Single changes to a minibinder against Petrotoga sibirica signal peptidase I

The target is signal peptidase I from Petrotoga sibirica.

Target sequence: MKKKKKNYINDLINLKYGKMKEIIIELGSLKLRVEGRSMEPTIQNGELINVVPPMEINIGDILLYQRRYDLLLHRVIEKEPMLCMKGDNENFQEYIDTESVIGKYNNDVENNNINKIFNISDGNYIIEFQVQNGILEKIEVYSN

Starting binder: SITYIDYSGKRVTLTELSREVDDDGTVWIRYFQEIIDLETGESTTDEVYMSREMAEAKLKYYNQ

All structures and effects on binding here come from a model's calculations, and none is measured.

Round 1 tries Y61L in the binder's helix, where the tyrosine rests against target E80 and P81. Predicted binding is far weaker, and the starting design remains the incumbent. The model cannot place the variant reliably, so there are no new contacts to read. Leucine may be a poor substitute for a flat ring lying against proline.

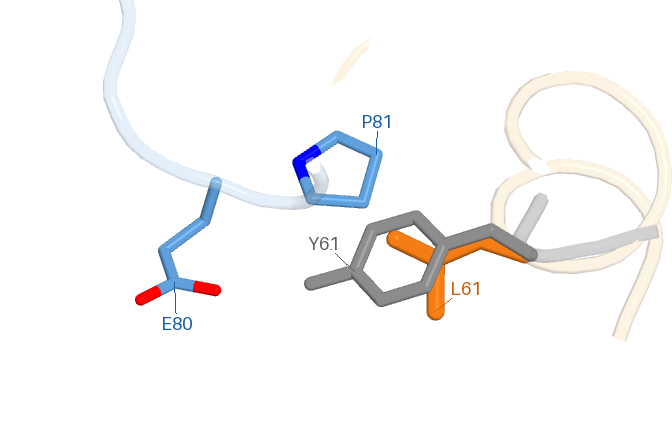
Y61L beside target E80 and P81, with the old side chain in gray, the new one in orange and target residues in blue. These views use one predicted model apiece and draw its polar contacts as dashes; the description keeps to bonds found in a majority of the models.

Round 2 makes K58Y, about a turn earlier in the helix. The lysine forms a salt bridge with target E78 and lies against P81 and Y95. The variant is predicted to bind much worse and is dropped. Its position on the target is uncertain; possibly the rigid ring does not fit where a flexible lysine does.

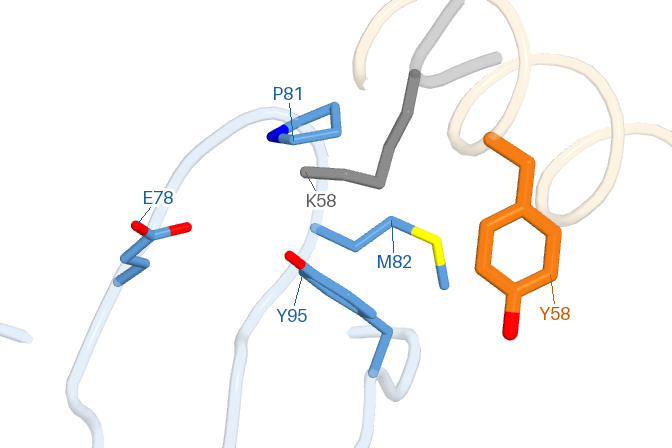
K58Y among target E78, P81, M82 and Y95.

Round 3 tests Y62H, at a helix position that only grazes target E78, E80 and P81. Predicted binding is essentially unchanged, and the incumbent stays. H62 makes no lasting contact, though binder K58 gains a hydrogen bond to target Y95. Position 62 appears to contribute little.

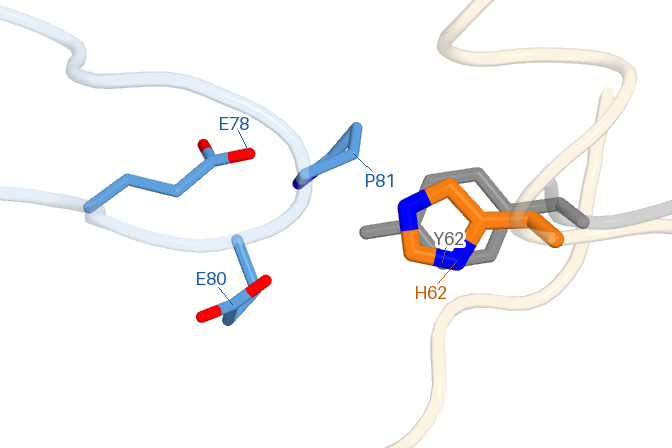
Y62H near target E78, E80 and P81.

Round 4 moves to the binder's fourth strand with Y49R. The tyrosine hydrogen-bonds to target R67 and touches R67, F92 and E94, while its backbone pairs with those of Q93 and Y95. The change is computed to be highly favorable, and the variant becomes the incumbent. R49 keeps the backbone pairing and the contact with E94, and binder K58 gains a hydrogen bond to target Y95. A positive side chain may suit the acidic E94, but no salt bridge shows in this structure, so the contacts do not fully explain so large a gain.

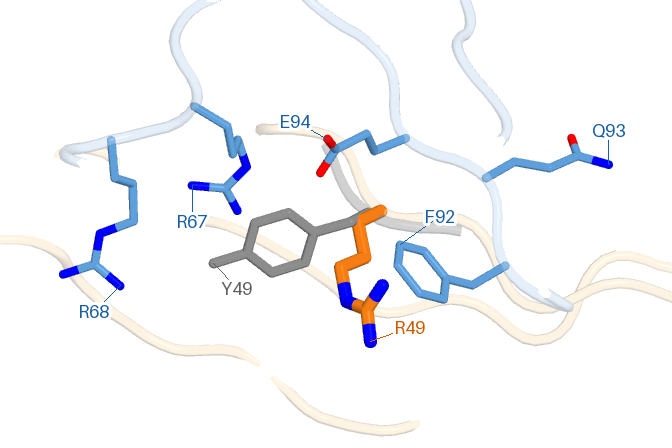
Y49R with target R67, R68, F92, Q93 and E94.

Round 5 applies K58Y to the design carrying R49. Here the lysine has its salt bridge to target E78, its contacts with P81 and Y95, and the hydrogen bond to Y95. By the model, the variant is far less likely to bind, and it is set aside. No dependable complex emerges, which suggests that R49 cannot offset a tyrosine at 58.

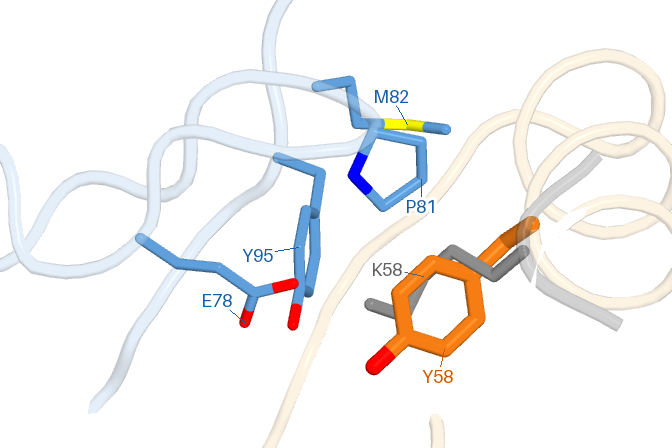
K58Y laid onto the earlier design's pose, with target E78, P81, M82 and Y95.

Round 6 tries K58L, replacing the same lysine and its contacts with target E78, P81 and Y95. Predicted binding is stronger, and L58 joins R49 in the incumbent. The leucine gives up the salt bridge and hydrogen bond but nestles against target P81, M82 and Y95, while binder D46 gains a salt bridge to target K86. The patch around L58 is largely nonpolar, so covering it is probably worth more than the lysine's ion pair.

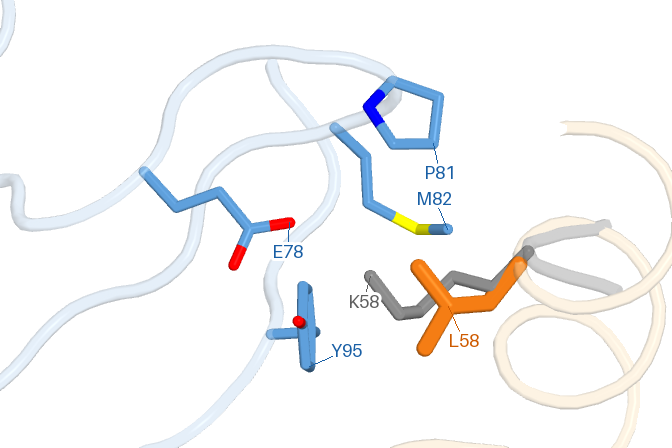
K58L with target E78, P81, M82 and Y95.

Round 7 makes Y61V in the helix, where the tyrosine now touches only target P81. This variant is expected to be a weaker binder and is not kept. Valine still reaches P81, so the contact partners alone do not explain the drop. It likely covers less of the proline than a ring does, and its beta-branched shape is less suited to a helix.

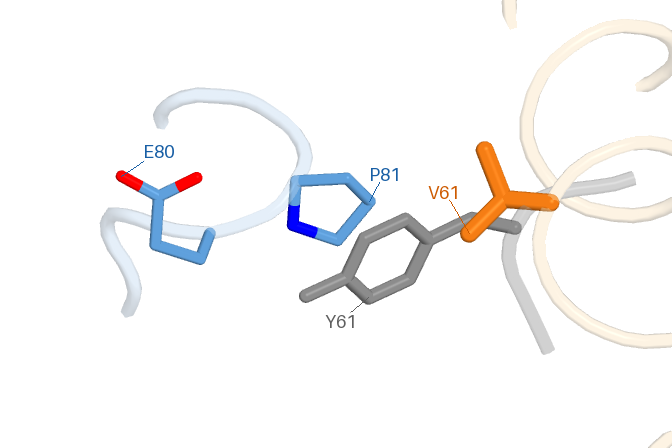
Y61V next to target E80 and P81.

Round 8 tests V48N in the fourth strand, where valine sits against target Q93 and Y95. The change is computed to be very unfavorable, so V48 stays. The binder shifts on the target, and N48 hydrogen-bonds to target R67. Binder Y4 now hydrogen-bonds to target Y95, and binder Y7 meets target I59 and E78. Meanwhile binder W28 leaves target R67, and binder D46 loses its bonds to target K86 and Q93. The small nonpolar valine seems to help hold the original arrangement.

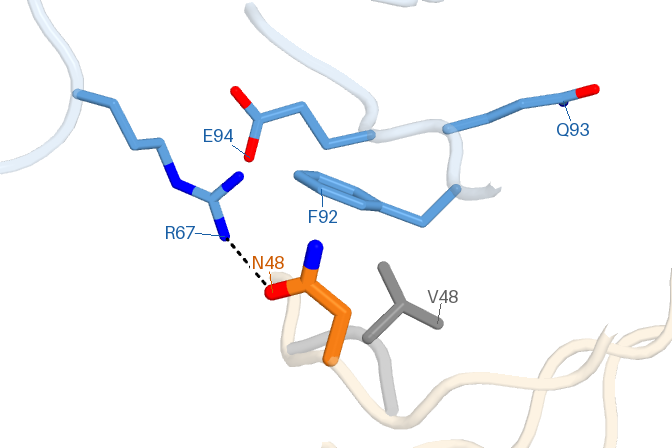
V48N with the old binder laid onto the new pose, showing target R67, F92, Q93 and E94.

Round 9 tries R49K. The arginine contacts target F92 and E94 and pairs through its backbone with Q93 and Y95. Predicted binding is much weaker, and the incumbent stands. The model finds no convincing placement for the variant. Since lysine keeps the charge, arginine's longer reach or flat guanidinium group may be what matters.

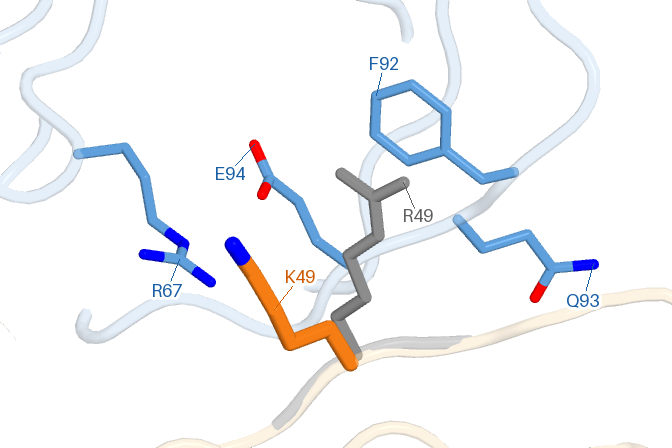
R49K laid onto the earlier design's pose, with target R67, F92, Q93 and E94.

Round 10 makes E47Q, also in the fourth strand. The glutamate touches target F92 and shares a backbone hydrogen bond with Q93. The variant is predicted to bind better and takes over as incumbent. Q47 keeps the backbone bond but leaves F92, which binder R30 now touches. Binder D23 gains a hydrogen bond to target Y69 and binder D46 a contact with target N91, while binder W28 loses target R67. Removing a negative charge from a strand that runs near target E94 may help, though the gain could also come from these scattered adjustments.

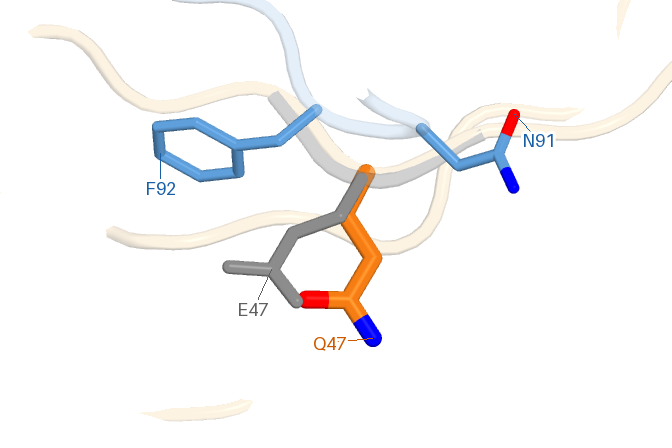
E47Q beside target N91 and F92.

Round 11 tests V48I, adding one carbon to the valine that lies against target Q93 and Y95. The model makes this variant far less likely to bind, and it is discarded. It yields no trustworthy bound structure. Together with V48N, this suggests that the site is sensitive to size as well as polarity.

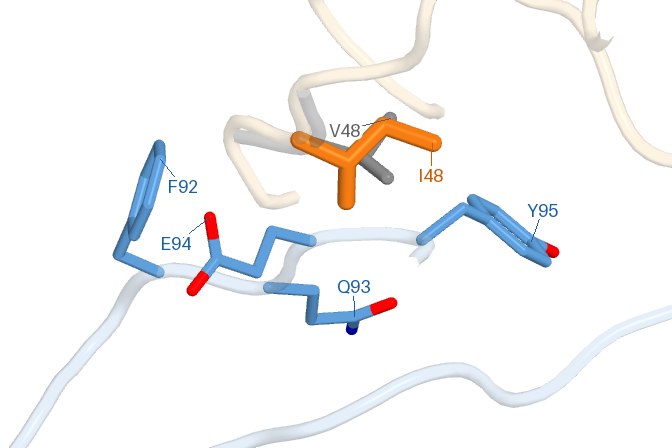
V48I laid onto the earlier design's pose, with target F92, Q93, E94 and Y95.

Round 12 tries M50I farther along the strand, where methionine leans on target Y95. Predicted binding is far weaker, so M50 is retained. With the complex unresolved, the cause is a guess: branching close to the backbone may keep the side chain from settling against the ring.

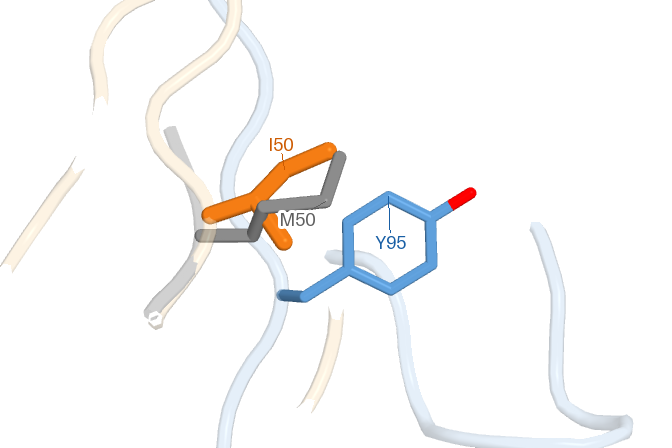
M50I laid onto the earlier design's pose, next to target Y95.

Round 13 makes M50F, putting an aromatic ring at the same contact with target Y95. The variant is expected to be a much weaker binder, and the incumbent is unchanged. Again the model cannot dock it with confidence. Both replacements are hydrophobic, so methionine's slim, flexible shape is probably what the site favors.

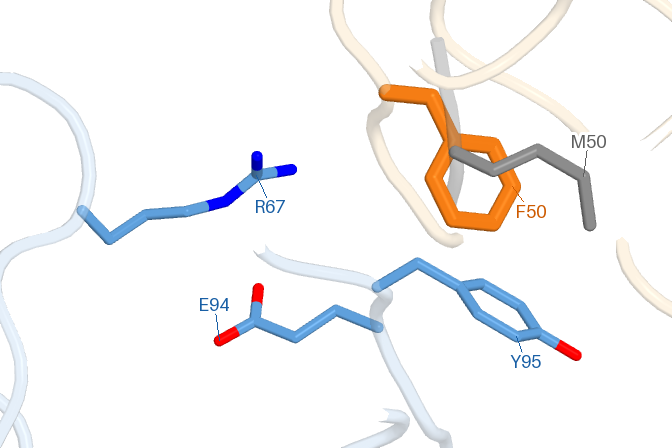
M50F with target R67, E94 and Y95.

Round 14 tests L58K, restoring the starting residue where leucine touches target P81, M82 and Y95. The change is computed to be strongly unfavorable, and L58 stays. Lysine recovers its salt bridge to target E78 and both touches and hydrogen-bonds to Y95, but leaves P81 and M82. The links from binder D23 to target Y69 and from binder D46 to target K86 also go. As in round 6, nonpolar coverage seems to outweigh the ion pair.

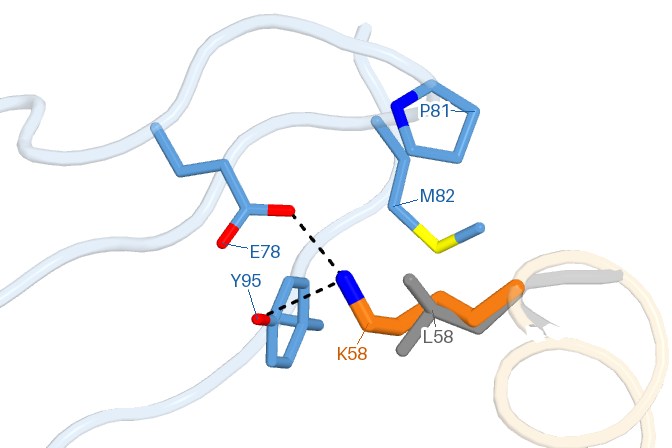
L58K among target E78, P81, M82 and Y95.

Round 15 tries Q33E in the binder's third strand, where glutamine hydrogen-bonds to target Q93. The variant is predicted to bind far worse and is not carried forward. No clear binding arrangement appears. Glutamate has nearly the same shape, so the likely cost is the lost hydrogen-bond donor, the added charge, or both.

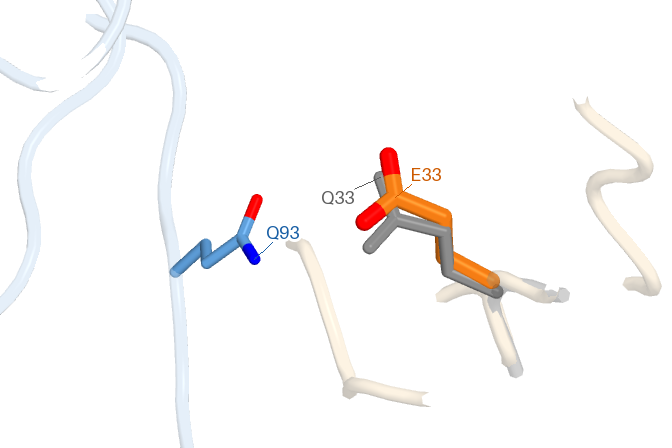
Q33E laid onto the earlier design's pose, beside target Q93.

Round 16 applies R49K to the design carrying Q47. The arginine now forms a salt bridge with target E94, touches R67, F92 and E94, and sits near the like-charged R68, its backbone still paired with Q93 and Y95. Predicted binding is much weaker, and R49 remains. The variant has no reliable position on the target, again suggesting that positive charge alone is not enough.

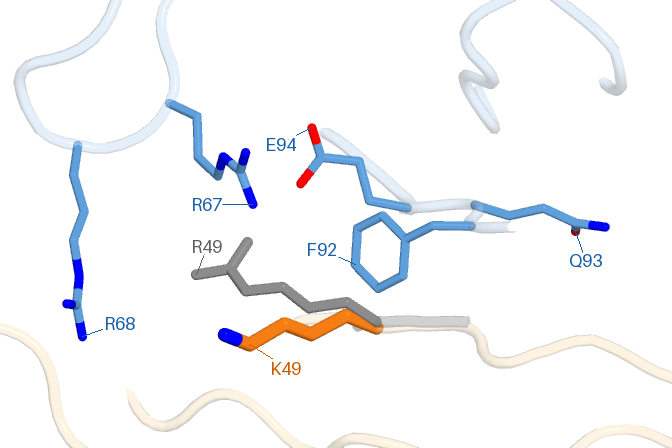
R49K laid onto the earlier design's pose, with target R67, R68, F92, Q93 and E94.

The best design overall carries E47Q, Y49R and K58L. Its complex is modelled with confidence, and it is predicted to bind far better than the start.

Final binder: SITYIDYSGKRVTLTELSREVDDDGTVWIRYFQEIIDLETGESTTDQVRMSREMAEALLKYYNQ

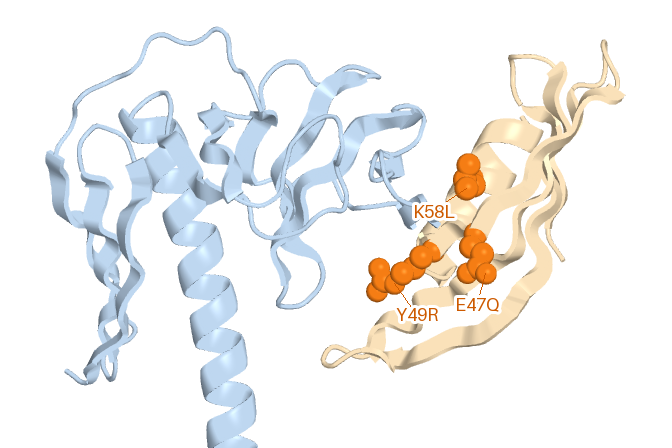
The whole final complex, with the target in pale blue, the binder in pale orange and the side chains changed by E47Q, Y49R and K58L as orange spheres.

The predictions favor a binder whose fourth strand pairs, through the backbone at 47 and 49, with target Q93 and Y95. Along that strand they prefer neutral glutamine to glutamate at 47, small nonpolar valine at 48, arginine at 49 beside target E94, and flexible methionine at 50 against target Y95. In the helix they favor leucine at 58 over the target patch of P81, M82 and Y95, and a tyrosine ring at 61 against P81. Binder Q33 supports the strand with an amide bonded to target Q93. Binder E20, D23, D46 and M54 also make modelled contacts, but their preferences are untested, and position 62 seems to matter little.

The predictions disfavor a negative charge at binder 33, lysine or tyrosine at 49 or 58, and smaller aliphatic residues at 61. They also count against asparagine or isoleucine at 48 and isoleucine or phenylalanine at 50. Along the paired strand, even a conservative change can carry a large predicted cost.